Let's begin with an isoleucine. It sits on a helix in the CID domain of human pre-mRNA cleavage complex 2 protein Pcf11, an oily side chain with glutamates just a turn away. That domain is our target, and our binder is a helical miniprotein of 63 residues. Every structure and binding outcome here is computed, and none is measured.

The target sequence: AREDACRDYQSSLEDLTFNSKPHINMLTILAEENLPFAKEIVSLIEAQTAKAPSSEKLPVMYLMDSIVKNVGREYLTAFTKNLVATFICVFEKVDENTRKSLFKLRSTWDEIFPLKKLYALDVRVNSLD

The starting binder: MIKKKLKKYKKKLKKFAEKYKRYNNGSSSRDYEIFVRLYFKKYPEELKKIFVKEFDDLLEELQ

This is the structural model for those sequences.
Amino acid sequence: AREDACRDYQSSLEDLTFNSKPHINMLTILAEENLPFAKEIVSLIEAQTAKAPSSEKLPVMYLMDSIVKNVGREYLTAFTKNLVATFICVFEKVDENTRKSLFKLRSTWDEIFPLKKLYALDVRVNSLD
Amino acid sequence: MIKKKLKKYKKKLKKFAEKYKRYNNGSSSRDYEIFVRLYFKKYPEELKKIFVKEFDDLLEELQ
């Protein structure tokens, strides 16, 4: 059951190559259905941000955003652990227009992620920008 | 056989429709079709078409 859920999630996650609202919604619903496996699913999403081509990284970041805002709970805790590393890894490897989109995304997180994490994130982003 | 498959998944499709509507105000029928086809991608095309129609009907019921 866990292996099948993670395999199916990963397969569909790898197909998320552009900002597709129905695809992101489907993956968000699947994340909610698989709440007991949140740590594994978060790991898959974080791995996808790292391995996806630069042009396909932003949709995965939008997926993370959708999950924390619409599902929350264990996903919020799990994504928070590596939030800074994940964001910076993406930020370093994408073009200027995508960085603008990441700034907009960050601007929506003040009431979502812990302020200490967001502060650390902002410091790192300012040193790279 | 198709009718039995639809009956088996009808409760799940209704739950998906409720969640999808909550997540996505003002979606087009094209968006619903994409969602259903992605979720049921491993099923035969004939079943996907039926699930798409059922999902669309359920979303209208939730109005």
């Amino acid at each position: 059951a866990r292996e099948d859920a993670c395999r199916d999630y990963q397969s569909s996650l790898e197909d998320l190559t552009f900002n597709s609202k129905p695809h992101i919604n489907m993956l968000t619903i699947l994340a909610e259905e698989n709440l007991p496996f949140a740590k594994e699913i978060v790991s898959l999403i974080e791995a996808q941000t790292a391995k996806a081509p630069s042009s396909e990284k932003l949709p995965v970041m939008y997926l993370m955003d959708s999950i924390v805002k619409n599902v929350g709970r264990e996903y919020l805790t799990a994504f928070t652990k590596n939030l800074v590393a994940t964001f910076i890894c993406v930020f370093e490897k994408v073009d200027e227009n995508t960085r603008k989109s990441l700034f907009k995304l960050r601007s929506t997180w003040d009431e979502i992620f812990p302020l200490k994490k967001l502060y650390a994130l902002d410091v790192r982003v300012n040193s790279l920008d | 056989m198709i009718k039995k498959k639809l009956k088996k998944y009808k409760k799940k499709l209704k739950k998906f429709a409720e969640k999808y509507k909550r997540y996505n105000n003002g979606s087009s029928s094209r968006d619903y079709e994409i969602f259903v086809r992605l979720y049921f991608k491993k099923y035969p095309e004939e079943l996907k078409k039926i699930f798409v129609k059922e999902f669309d009907d359920l979303l209208e019921e939730l109005q």

Our isoleucine is target Ile29. At the outset it is surrounded by Phe16, Lys19 and Tyr23 from the binder's first helix and Phe35 from its second. Each mutant is built on the running best and compared with it.

The first mutant is Y20L+N24D+I50A. In the binder, Tyr20 on the first helix rests against target Asn25, Asn24 in the following loop hydrogen-bonds to target Lys21, and Ile50 on the third helix has no steady target contact. Grafting these mutations onto the starting design greatly improves its predicted grip, and this becomes the running best.

Binder Leu20 still meets target Asn25, the other new residues make no lasting contact, and binder Tyr39 gains a hydrogen bond to target Glu33. Leucine may fit more comfortably than tyrosine, but we cannot credit any single mutation.

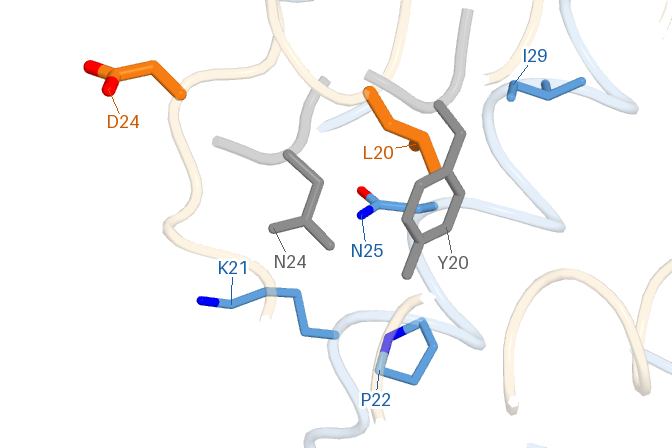
Y20L+N24D beside target Lys21, Pro22, Asn25 and Ile29, with old side chains gray, new ones orange and target residues blue. Here and below, any dashes link polar atoms that lie close in one sampled model; a bond that most other predictions lack is treated as absent in the text.

Next is F35L+L38H+Y39K, on the binder's second helix. Its Phe35 covers target Asn25, Met26 and Ile29; its Leu38 meets target His23 and Met26; and its Tyr39 reaches target Met26, Leu30 and Glu33. Carrying these mutations, the binder is expected to attach far less firmly, so we drop them. No reliable placement emerges, plausibly because smaller or more polar side chains cover this hydrophobic patch poorly.

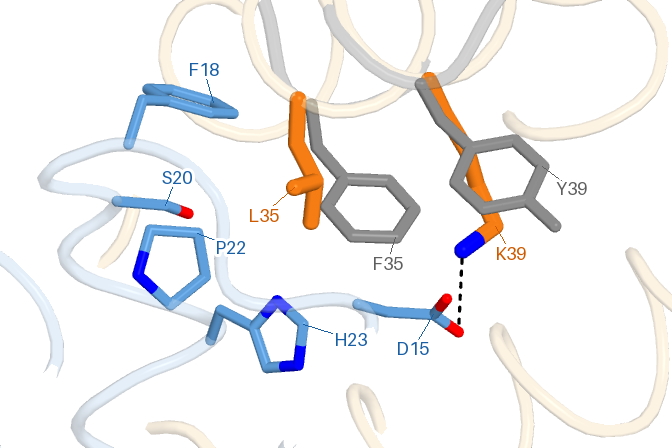
F35L+Y39K with target Asp15, Phe18, Ser20, Pro22 and His23, the old binder overlaid on the new pose.

Now take D31F+L38F+K41H. Binder Asp31 lies against target Pro22, binder Leu38 against target His23 and Met26, and the binder's loop residue Lys41 grazes target Ser11. With these mutations, the modelled complex seems far more loosely bound, and the running best stands. The pose is too uncertain to read contacts from, though the added rings may crowd the second helix's binding face.

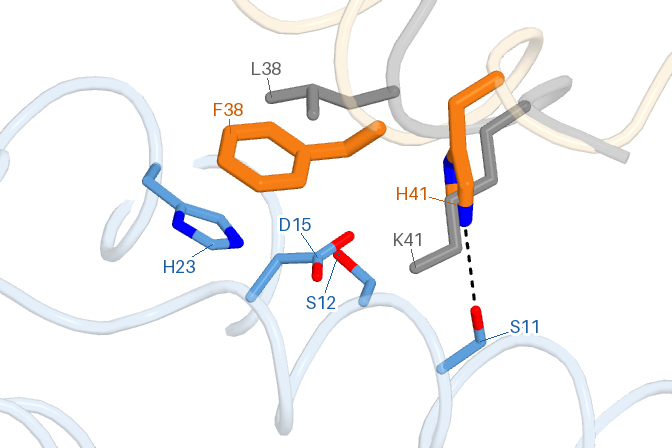
L38F+K41H with target Ser11, Ser12, Asp15 and His23, the old binder overlaid on the new pose.

K15R changes a first-helix lysine that has no steady partner on the target. With K15R, predicted binding improves slightly, and we keep it. Binder Arg15 forms a salt bridge with target Glu33, probably helped by arginine's reach and broad charged tip. Nearby, binder Lys12 loses its bridge to that glutamate, while binder Lys19 switches its bridge there from target Glu32.

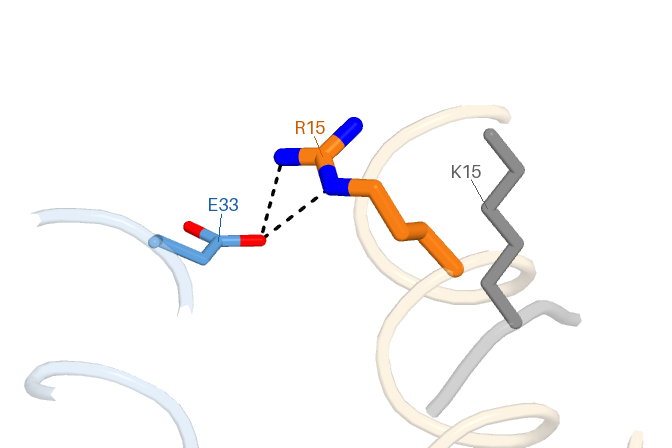
K15R beside target Glu33.

I2V+K12T+K21L alters first-helix residues that at this point have no stable target contact. Per the model, binding moves slightly upward, and these mutations carry forward too. None of the new residues engages the target. Binder Lys19 now also leans against target Glu33, but the contacts do not really explain the gain.

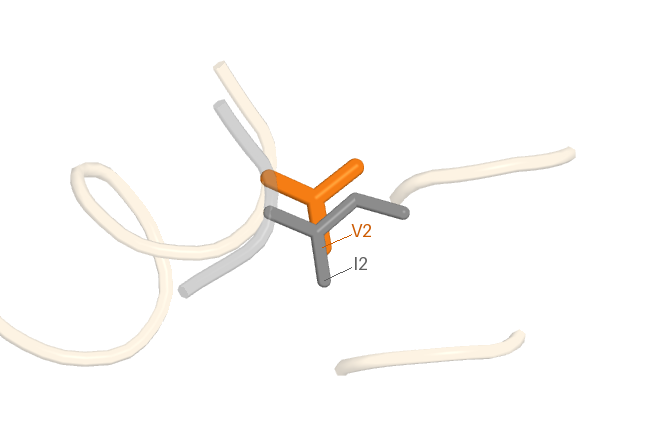
I2V, with no target residue near enough to draw.

Consider Y23L+P44S+D56N. Binder Tyr23 lies across target Thr28, Ile29 and Asn70 and hydrogen-bonds to target Glu32; the binder's loop Pro44 and third-helix Asp56 have no steady target partners. Grafting these onto the running best slightly loosens its computed grip, so we leave them behind. Binder Leu23 touches target Asn25, Ile29 and Asn70 without the hydrogen bond, but this mutant cannot tell us which mutation is responsible.

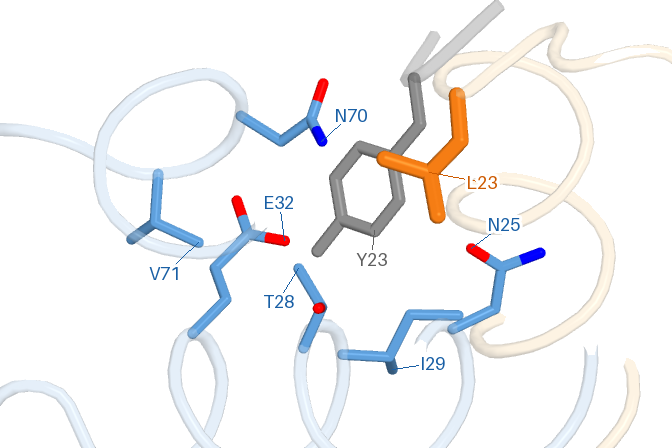
Y23L among target Asn25, Thr28, Ile29, Glu32, Asn70 and Val71.

F16I replaces the first-helix ring that rests on target Ile29 and Glu33. Carrying F16I, the binder is predicted to attach less firmly, and phenylalanine stays. Binder Ile16 only brushes those residues, which suggests that being hydrophobic is not enough without the ring's reach.

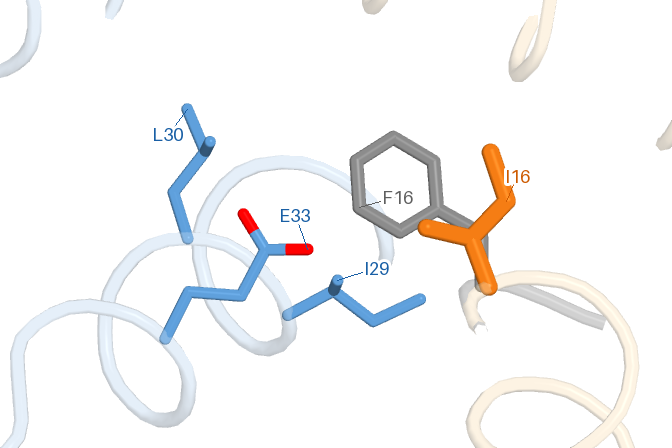
F16I beside target Ile29, Leu30 and Glu33.

F16V puts valine in place of that same ring over target Ile29 and Glu33. With F16V, the computed complex seems more loosely bound, so we pass on it. Binder Val16 hardly reaches either residue, and binder Arg15 loses its salt bridge. A short, branched side chain apparently cannot span the gap.

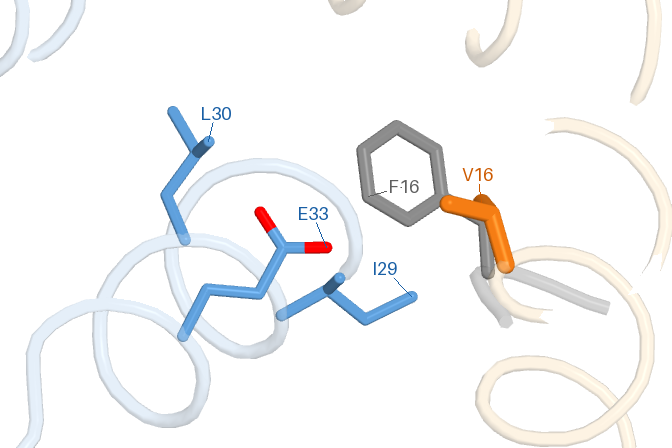
F16V beside target Ile29, Leu30 and Glu33.

Now comes Y23L alone, removing the tyrosine that contacts target Thr28, Ile29, Glu32 and Asn70. With Y23L, predicted binding holds about steady, and the running best keeps its tyrosine. Binder Leu23 covers target Asn25, Thr28, Ile29 and Asn70, while binder Lys19 replaces binder Arg22 in bridging to target Glu32. The tyrosine's hydrogen bond therefore looks dispensable when the packing is preserved.

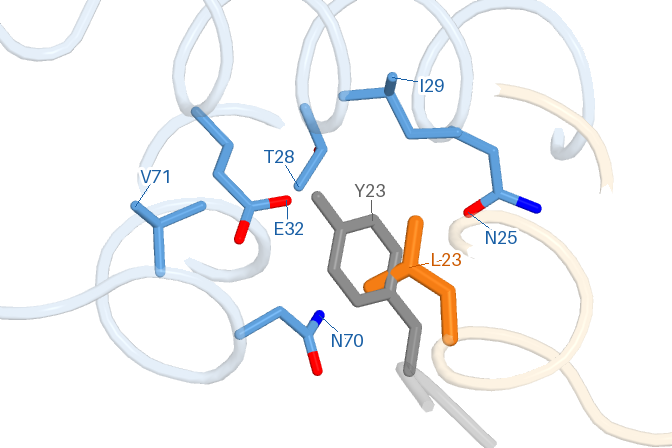
Y23L among target Asn25, Thr28, Ile29, Glu32, Asn70 and Val71.

K3E+F16I+Y23L changes both of those rings flanking target Ile29, along with binder Lys3, which has no steady target contact. Per the model, binding moves downward, and we discard the mutant. Binder Leu23 packs as it does alone, while binder Ile16 merely skims target Ile29 and Glu33. Given the single mutants, F16I is the likeliest cause.

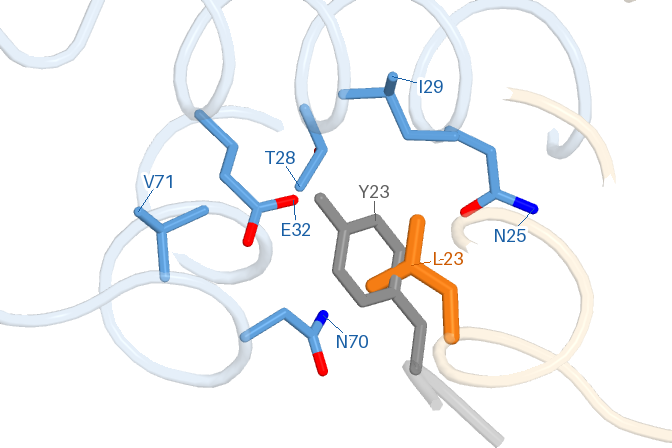
Y23L, from this combination, with target Asn25, Thr28, Ile29, Glu32, Asn70 and Val71.

Y23V again replaces the tyrosine spanning target Thr28, Ile29, Glu32 and Asn70. Grafting it onto the running best slightly loosens the predicted grip, so it is not kept. Binder Val23 retains only target Asn70. Valine seems too short to cover the surface that leucine and tyrosine both reach.

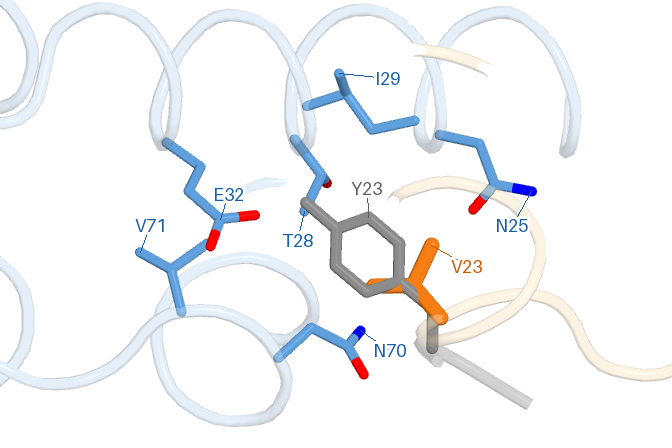
Y23V among target Asn25, Thr28, Ile29, Glu32, Asn70 and Val71.

Let's turn to R22N+G26Y+K41T. Binder Arg22, on the first helix, forms a salt bridge with target Glu32. In the binder's loops, the Gly26 backbone hydrogen-bonds to target Lys21, and Lys41 pairs with target Asp15. Carrying these mutations, the binder is expected to attach far less firmly, and we set them aside.

Binder Tyr26 lies against target Lys21 and Asn25 and hydrogen-bonds to the latter, but binder Asn22 and Thr41 find no lasting partners. The lost charge pairs may matter, as may glycine's flexibility; we cannot separate them here.

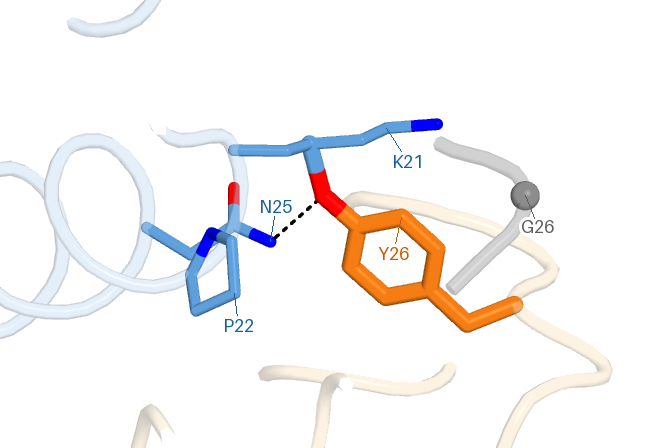
G26Y beside target Lys21, Pro22 and Asn25.

Our next mutant is L20N+D31V+K41R. Binder Leu20 sits against target Asn25 and Ile29, binder Asp31 meets target Pro22, and binder Lys41 bridges to target Asp15. With these mutations, the modelled complex seems far more loosely bound, so none carries forward. The binder has no dependable placement. A polar asparagine beside our isoleucine could be costly, though the other mutations may contribute.

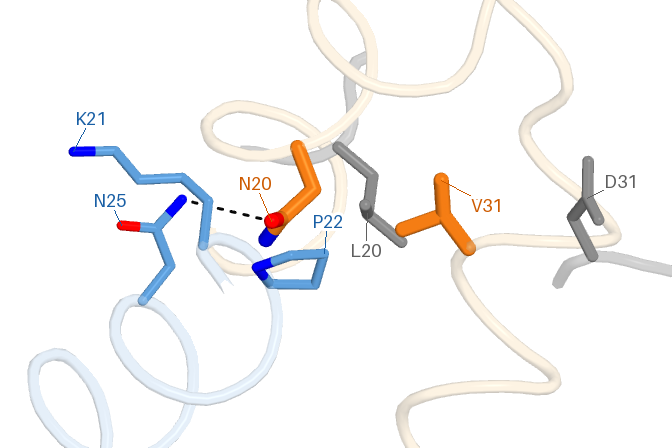
L20N+D31V with target Lys21, Pro22 and Asn25, the old binder overlaid on the new pose.

R15K+R22K+Y23L exchanges the arginines paired with target Glu33 and Glu32, plus the tyrosine beside target Ile29. With these mutations, predicted binding weakens, and the running best stands. Binder Lys15 keeps the bridge to target Glu33 and binder Leu23 keeps its packing, but binder Lys22 makes no steady contact. That points tentatively to R22K.

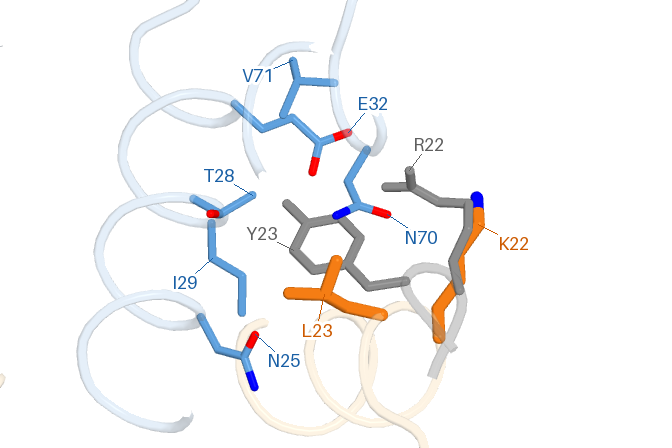
R22K+Y23L among target Asn25, Thr28, Ile29, Glu32, Asn70 and Val71.

R22K by itself changes only the arginine bridging to target Glu32. Per the model, binding moves downward, so arginine stays. Binder Lys22 scarcely meets that glutamate, although binder Lys19 picks up a bridge to it. Since the charge is unchanged, arginine's length and hydrogen-bonding geometry probably make the difference.

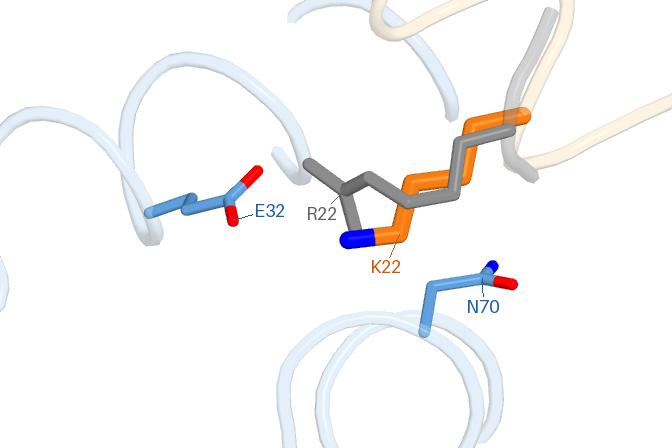
R22K beside target Glu32 and Asn70.

F16S puts a small polar residue where the ring meets target Ile29 and Glu33. Grafting it onto the running best loosens the computed grip, and we drop it. Binder Ser16 makes only glancing contact, and binder Arg15 and Lys19 lose their bridges to target Glu33. As with isoleucine and valine, the missing ring seems to be the problem.

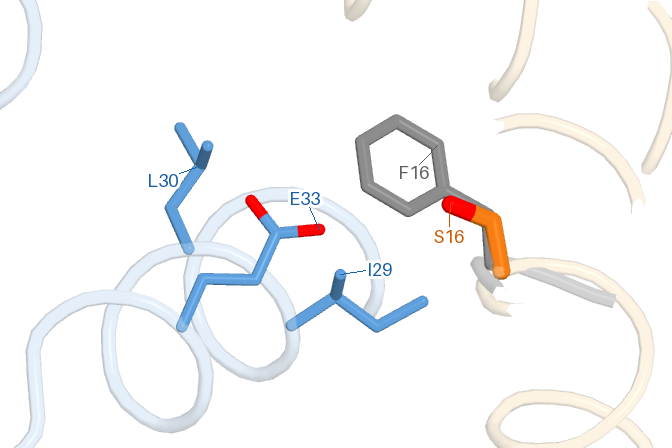
F16S beside target Ile29, Leu30 and Glu33.

The overall best is thus the fifth mutant, which carries I2V+K12T+K15R+Y20L+K21L+N24D+I50A. It is predicted to bind far better than the start, with a confidently modelled interface.

Its sequence: MVKKKLKKYKKTLKRFAEKLLRYDNGSSSRDYEIFVRLYFKKYPEELKKAFVKEFDDLLEELQ

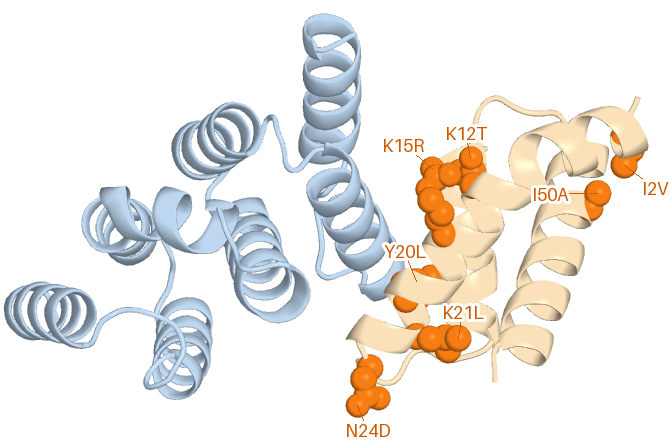
The whole final complex, target pale blue and binder pale orange, with side chains that differ from the start as orange spheres.

So what does this target want? The predictions favor hydrophobic cover around its Ile29 and Met26. On the binder's first helix, that means a phenylalanine ring at 16, a side chain as large as tyrosine or leucine at 23, and probably leucine at 20. On its second helix, it means Phe35, Leu38 and Tyr39, with binder Asp31 and Ile34 against target Pro22. Binder position 20 and the second helix change only in combinations, so the preferences there are less certain.

Around that core, the predictions favor positive charge facing the target's acids: binder Arg22 for target Glu32, binder Arg15 and Lys19 for target Glu33, and perhaps binder Lys41 for target Asp15. They argue against shrinking binder Phe16, cutting binder position 23 down to valine, or making the hydrophobic face polar. And at binder position 22, they disfavor even the modest step from arginine to lysine.